Researcher: What surface does this minibinder cover on its target, a bacterial cupin?

The target sequence is MSESLLAPIKGAEHREVGGVAVDVVPVGNCRIKREIYPVGFRWSKNMKPQVGTDFCMHAHVGFLAQGEIHMEFADGCVQEYRAPQVLSIEPGHDGWVVGNEPAVVIEVDFGSDTCEWLGMTPHSH

The 64-residue starting binder is MKEIEVKNQKGYDKLAEALNPIKDSLEIVSKTDKDTQYRLEIFGYAFTLIVYKDGEKEVIIEEL

The predicted pose of the binder on its target:
Amino acid sequence: MSESLLAPIKGAEHREVGGVAVDVVPVGNCRIKREIYPVGFRWSKNMKPQVGTDFCMHAHVGFLAQGEIHMEFADGCVQEYRAPQVLSIEPGHDGWVVGNEPAVVIEVDFGSDTCEWLGMTPHSH
Amino acid sequence: MKEIEVKNQKGYDKLAEALNPIKDSLEIVSKTDKDTQYRLEIFGYAFTLIVYKDGEKEVIIEEL
Repeated sequence: MSESLLAPIKGAEHREVGGVAVDVVPVGNCRIKREIYPVGFRWSKNMKPQVGTDFCMHAHVGFLAQGEIHMEFADGCVQEYRAPQVLSIEPGHDGWVVGNEPAVVIEVDFGSDTCEWLGMTPHSH
Repeated sequence: MKEIEVKNQKGYDKLAEALNPIKDSLEIVSKTDKDTQYRLEIFGYAFTLIVYKDGEKEVIIEEL
């Protein structure tokens, strides 16, 4: 496990949401985030009670630096990501950590405008 | 072993599109008559956005 991947970051805002450790660094008009998803994390278990939507409606564009994440979309489609790998995940998903390592994601985030800015829409077949 | 998603190129394309709006906040590490390369070092990784003269873009990711 790389210490630089998990180390505190100068100038980053640290948060914890649903058991996920999030460090945020503003760059230009966006935020670059490091998200550390613990072993056993599942969005529908750990985030849905707070968020209140049926699925995660955020787009995720970035890089999976550690671990493995599986996604299931509202239409039943499944995608599997193993580090190291770039991520482009449409809104309308449930997602969970697989295996015995935390999943670490580095994400480019434009806040509520991410989907519009990047032309991303809910996953469909 | 489960099938690896062939859409990795889609992911690189989207990451390039995500980094392009902030490229003026990144360090220019190379500029030639063919391309300009912008670099972000963060969280132990280097992300290099390459913008070609014809408007095509690529991203290279390196572990530091």

Modeller: It covers a largely hydrophobic face of strands and loops. The binder's helix lies across target V86, V61, V108, F110 and V27, while its strands and the F43 loop cover target I32, I106 and F63. Every structure and change in binding described here is computed rather than measured.

Researcher: What happens with E5L, G11Y, G44S and F47M together?

Modeller: This variant is predicted to diminish binding greatly, so the starting design remains the running best. Binder F47 originally rests against target F63 and I106, while E5, G11 and G44 only graze the target. Losing that ring, or crowding the helix with tyrosine, could be responsible, but there is no reliable bound structure to check.

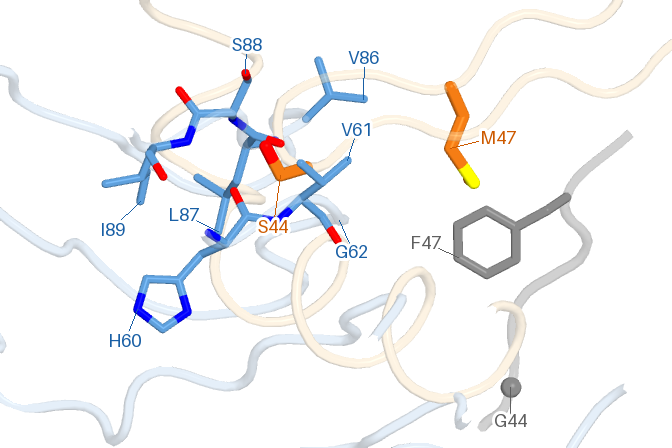
F47M and G44S, with the variant overlaid on the earlier pose near target V61, V86 and S88, show old side chains in gray, new ones in orange and target residues in blue. Dashes in these pictures mark polar contacts in a single prediction; only those that persist from model to model count as bonds in the text.

Researcher: And Y52F?

Modeller: Predicted binding is essentially unchanged, and the mutation is not kept. Neither ring at this position in the binder's third strand makes lasting contact with the target, so the hydroxyl probably has no interface role.

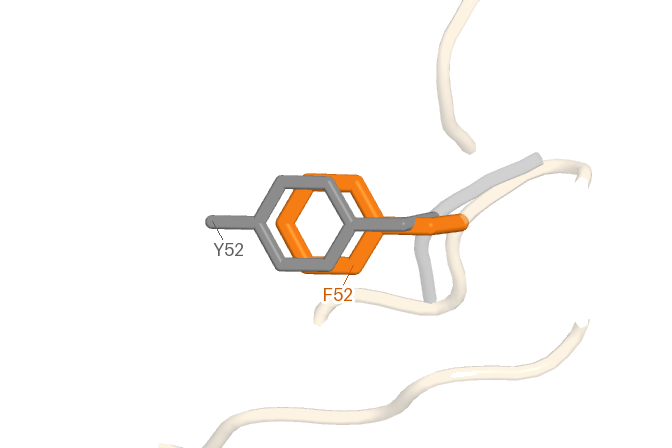
Y52F is shown with no target residue near enough to draw.

Researcher: What about K14M, L19A, I42R and E63Y?

Modeller: They are expected to hurt badly and are dropped. Binder K14 lies against target V61 and S88 and hydrogen-bonds to the L118 backbone, and binder I42 covers target V25 and I32. L19 and E63 make only glancing contact. The variant cannot be placed confidently. Methionine lacks lysine's hydrogen-bonding tip, and arginine brings charge to a greasy patch, so either may contribute.

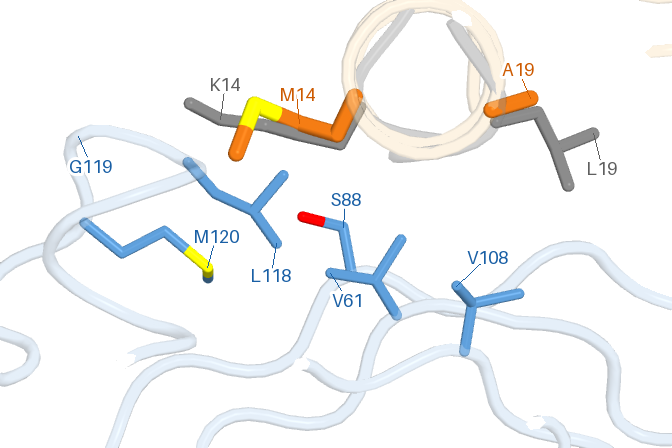
K14M and L19A appear beside target V61, S88, V108 and L118.

Researcher: How do K2R and I4Y fare?

Modeller: The pair is predicted to boost binding and becomes the running best. Both sit in the binder's N-terminal loop, and neither touches the target consistently before or after, so the contacts do not explain the gain.

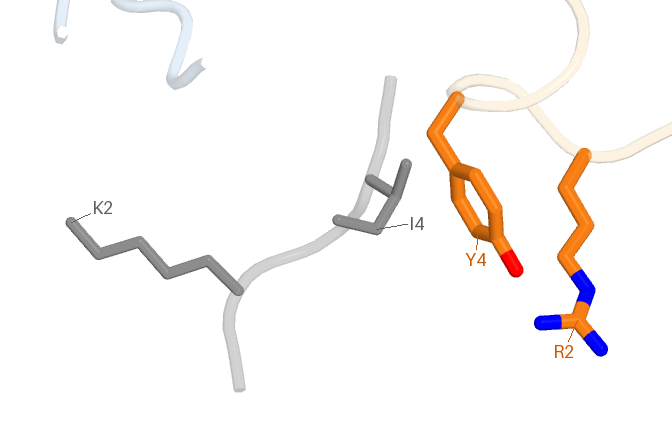
K2R and I4Y are shown with the old binder overlaid on the new pose and no target residue within drawing range.

Researcher: What does G44N do?

Modeller: It is expected to make little difference, so glycine stays. Glycine in this loop only brushes target S4, whereas asparagine hydrogen-bonds to S2 and S4 and leans on S4 and L5. However, the salt bridge from binder K10 to target E90 disappears, which may offset those additions.

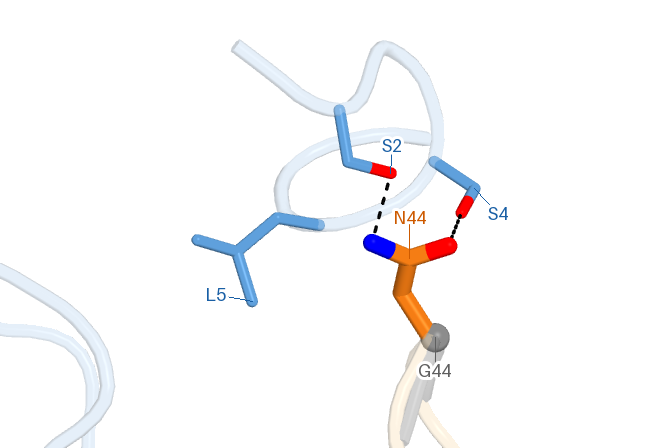
G44N is shown with target S2, S4 and L5.

Researcher: And E17H, in the helix?

Modeller: Predicted binding stays level, and the running best stands. Glutamate skims target L118, while histidine rests against it and hydrogen-bonds to the target's W117 backbone. Meanwhile binder A18 loses target L118, and binder K10 loses its salt bridge. This looks like an exchange of contacts with no net benefit.

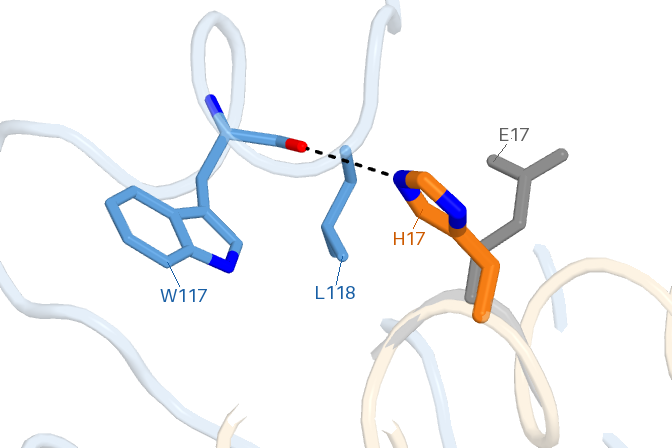
E17H appears next to target W117 and L118.

Researcher: What about Y12V with I22F?

Modeller: That variant is expected to hurt and is set aside. Both helix positions keep their partners, target V86 for position 12 and target V27 and C30 for position 22, and phenylalanine also reaches I32 and F110. Binder N8 gains a hydrogen bond to the V86 backbone, but binder A18 loses target L118, and binder S25 loses its bond to the target's G28 backbone. The larger ring may shift the helix, though shrinking Y12 could also matter.

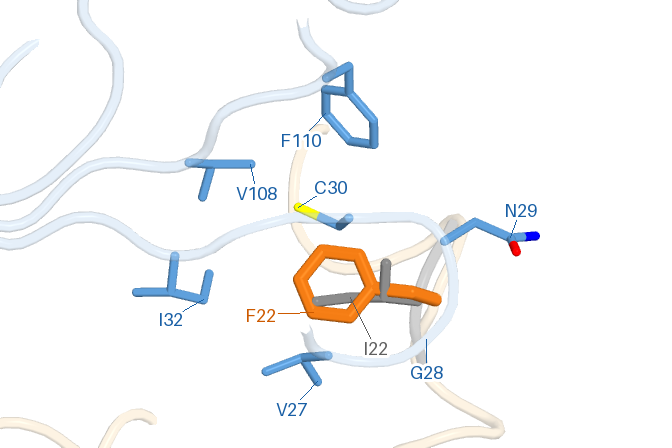
I22F is shown among target V27, C30, I32 and F110.

Researcher: How about L26F and T36I?

Modeller: They are expected neither to help nor to hurt, and are not kept. Loop position 26 still only grazes target V27, and strand position 36 has no lasting contact. Elsewhere, binder L15 picks up target V86, and binder L40 trades target I32 for V27.

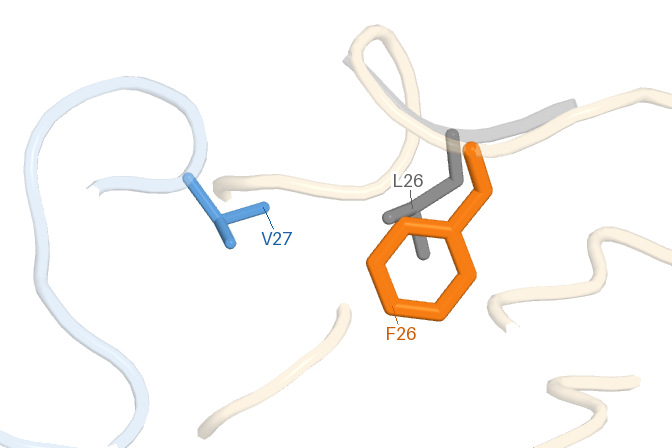
L26F appears beside target V27.

Researcher: What comes of L15S and F47Y?

Modeller: They are predicted to diminish binding sharply, so both are dropped. Binder L15 normally meets target V61, and binder F47 meets target F63 and I106. The variant has no dependable pose. Each mutation brings a hydroxyl to a nonpolar contact, where burial without a hydrogen-bond partner is costly. That is a plausible cause, but their effects cannot be separated.

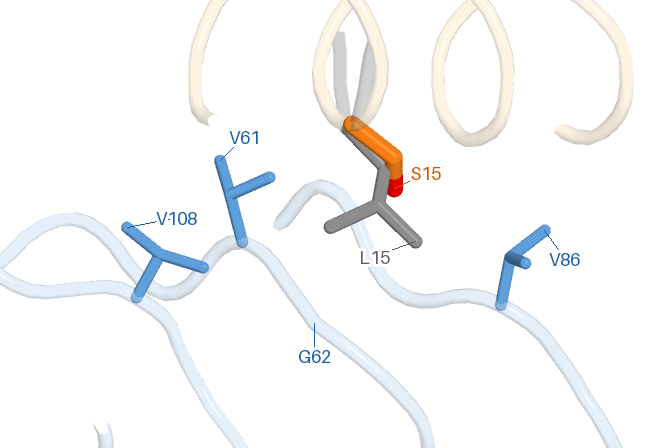
L15S is shown with target V61, G62, V86 and V108.

Researcher: And P21L?

Modeller: It is expected to help, and joins R2 and Y4 in the running best. Leucine keeps proline's contacts with target F110 and W117, and binder A18 and I22 now reach F110 too. Proline lacks the backbone NH used in helical hydrogen bonds, so replacing it may let this stretch of helix settle better against the aromatic patch.

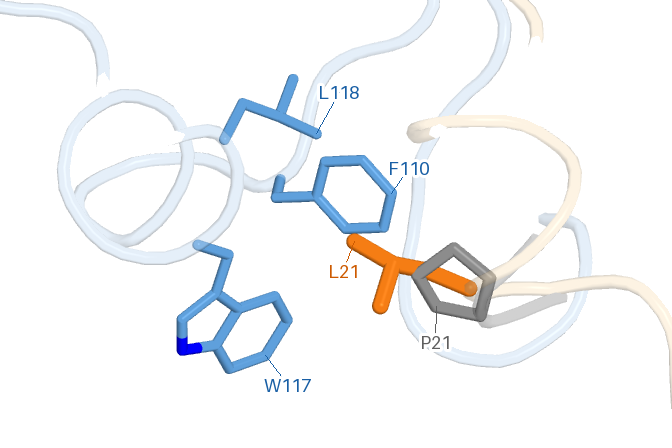
P21L appears with target F110, W117 and L118.

Researcher: What does the neighbouring mutation I22L do?

Modeller: Predicted binding hardly moves, and the running best is unchanged. Leucine touches target V27, C30 and F110 just as isoleucine does, suggesting that either shape fits. Binder A18 loses F110 and binder S25 loses its G28 hydrogen bond, at no evident cost.

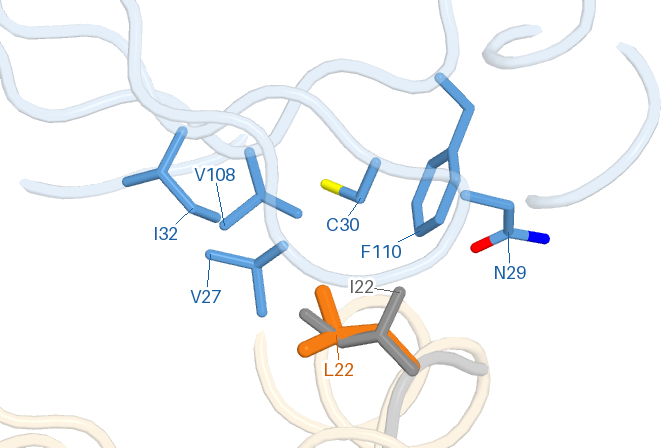
I22L is shown among target V27, C30, I32 and F110.

Researcher: What about Y12L, A18R, L21F and F43I?

Modeller: Together they are expected to hurt severely, and none is kept. Binder F43 nestles among target I9, D23, V25, I32, K33, R34 and I106. Isoleucine gains L5 but gives up D23, V25, I32 and K33. In the helix, L12 retains target V86, F21 trades target W117 for C30, and R18 bonds to the target's V108 backbone but leaves L118. Binder K14 also loses its hold on target S88 and L118. An underfilled pocket and a crowded helix could both contribute, despite new contacts from binder Y4 and N8.

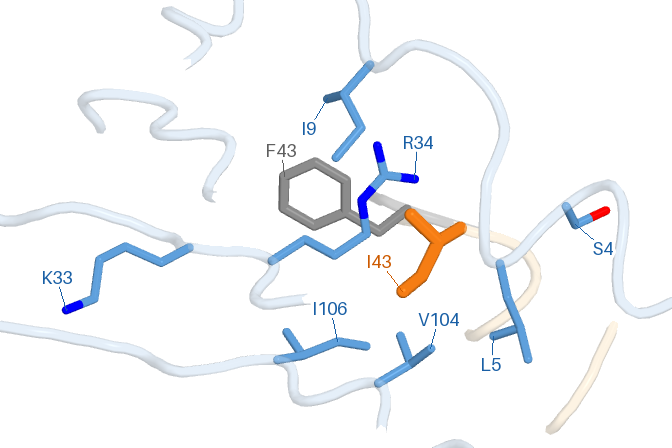
F43I appears with target L5, I9, K33, R34 and I106.

Researcher: And T36I alone?

Modeller: It is predicted to leave binding about the same, so threonine stays. Neither side chain at this position in the second strand engages the target steadily.

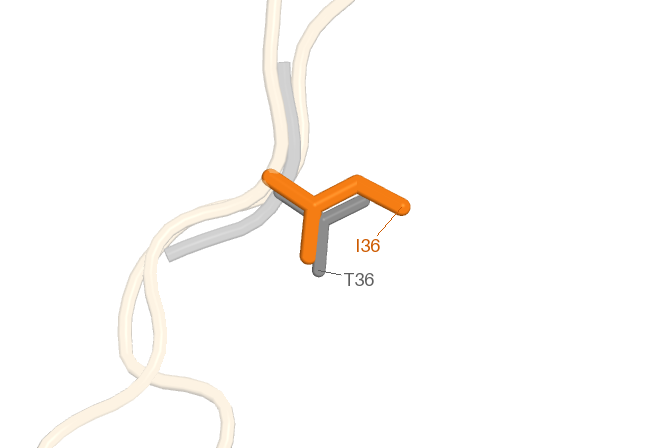
T36I is shown without target residues, as none lies close enough.

Researcher: How do Y4I, D13N, I22L and Y52F fare?

Modeller: This variant is predicted to boost binding, and all four mutations enter the running best. Where Y4 only skims target Q85, I4 sits against target F63 and P84. Binder V6 now meets P84 and Q85, and binder N8 bonds to the V86 backbone. Positions 13 and 52 remain out of steady contact, while L22 keeps the same partners, with the same losses at A18 and S25 as before. Since I22L and Y52F are each neutral alone, a better-seated N-terminal loop is a reasonable inference, but no variant isolates Y4I.

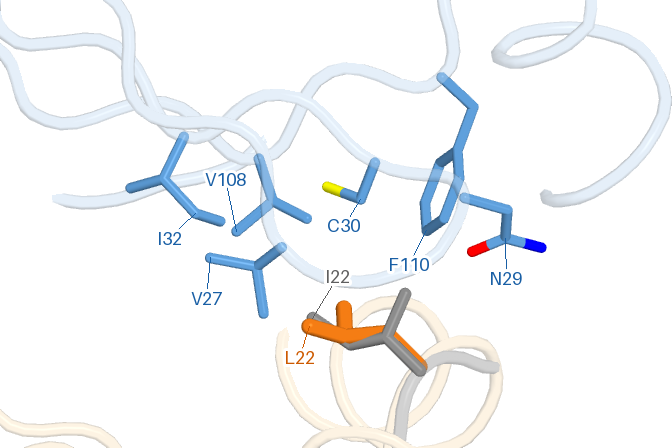
I22L appears beside target V27, C30, V108 and F110.

Researcher: What does I61V do?

Modeller: It is predicted to diminish binding, so isoleucine stays in the fourth strand. Valine still touches target F63, but binder V6 loses target P84 and Q85, and binder N8 loses its hydrogen bond to Q85. Isoleucine's extra carbon may support the packing that holds that loop in place.

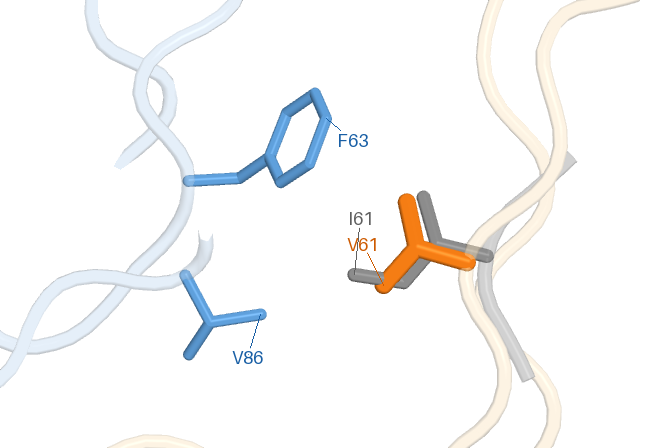
I61V is shown with target F63 and V86.

Researcher: And N8L, L15Y, L22E and Y45R?

Modeller: They are expected to hurt greatly and are discarded. No trustworthy pose emerges, so any explanation rests on the old contacts. Leucine cannot reproduce N8's side-chain hydrogen bonding, and tyrosine may be too bulky against target V61 and V86. Glutamate brings charge to target V27, C30 and F110, and arginine does likewise where binder Y45 covers target F63, A65 and I106.

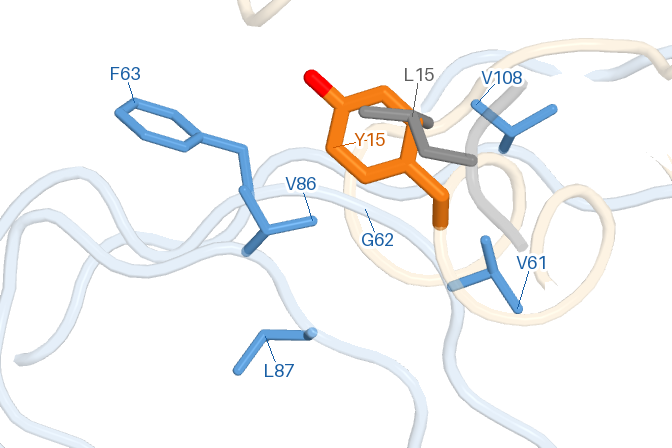
L15Y is shown with the variant overlaid on the earlier pose, near target V61, F63, V86 and V108.

Researcher: What about I4V with L22P?

Modeller: The pair is expected to hurt, leaving the running best in place. V4 retains target F63 and P84, while P22 keeps target C30 and F110 but loses V27. Binder L19 gains target V108, yet N8 loses its Q85 hydrogen bond and L21 loses target L118. Proline may distort the helix, and the smaller valine may loosen the loop.

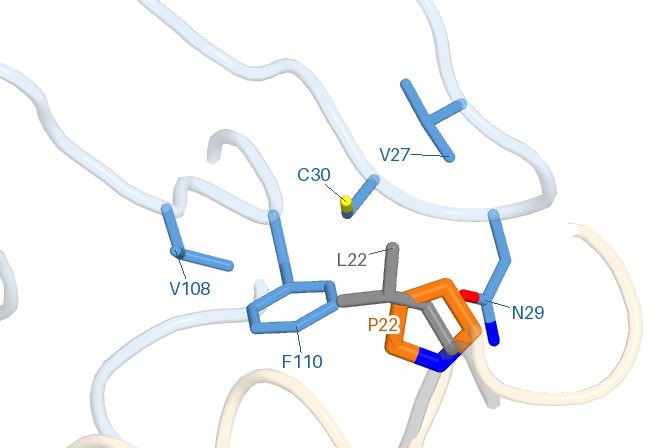
L22P appears among target V27, C30, V108 and F110.

Researcher: Which design is best overall?

Modeller: It carries K2R, D13N, P21L, I22L and Y52F, with position 4 back at its original isoleucine, and it is predicted to bind far better than the start.

Its sequence is MREIEVKNQKGYNKLAEALNLLKDSLEIVSKTDKDTQYRLEIFGYAFTLIVFKDGEKEVIIEEL

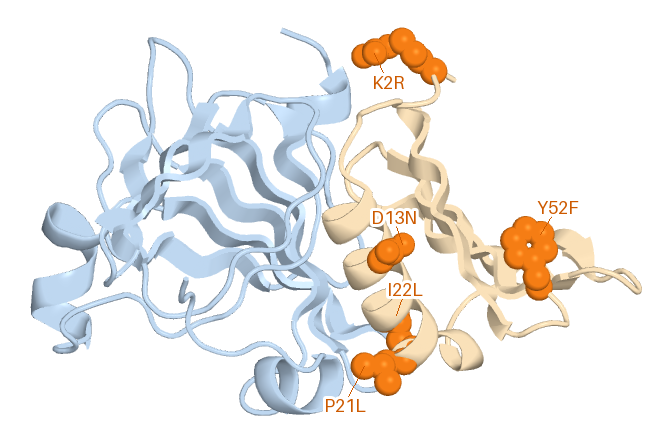
The whole final complex shows the target in pale blue and the binder in pale orange, with side chains that differ from the start as orange spheres.

Researcher: What does this target want from a binder?

Modeller: The predictions favor broad hydrophobic coverage. Binder aromatics F43, Y45 and F47 cover the strands around target I32, I106 and F63, supported by L40, I42 and I61, where isoleucine is preferred to valine. Along the helix, they favor leucine over proline at 21, against target F110 and W117, and leucine or isoleucine at 22. The best design also retains Y12, L15 and a small A18, with I4 and V6 against target P84 and hydrogen bonds from N8 and K14.

They disfavor variants that put charge at 18, 22, 42 or 45, add hydroxyls at 15 or 47, shrink F43 or place proline at 22, though these warnings all come from combined mutations. Extra hydrogen bonds from positions 17 or 44 bring no predicted gain, so judge each new contact alongside what is lost elsewhere.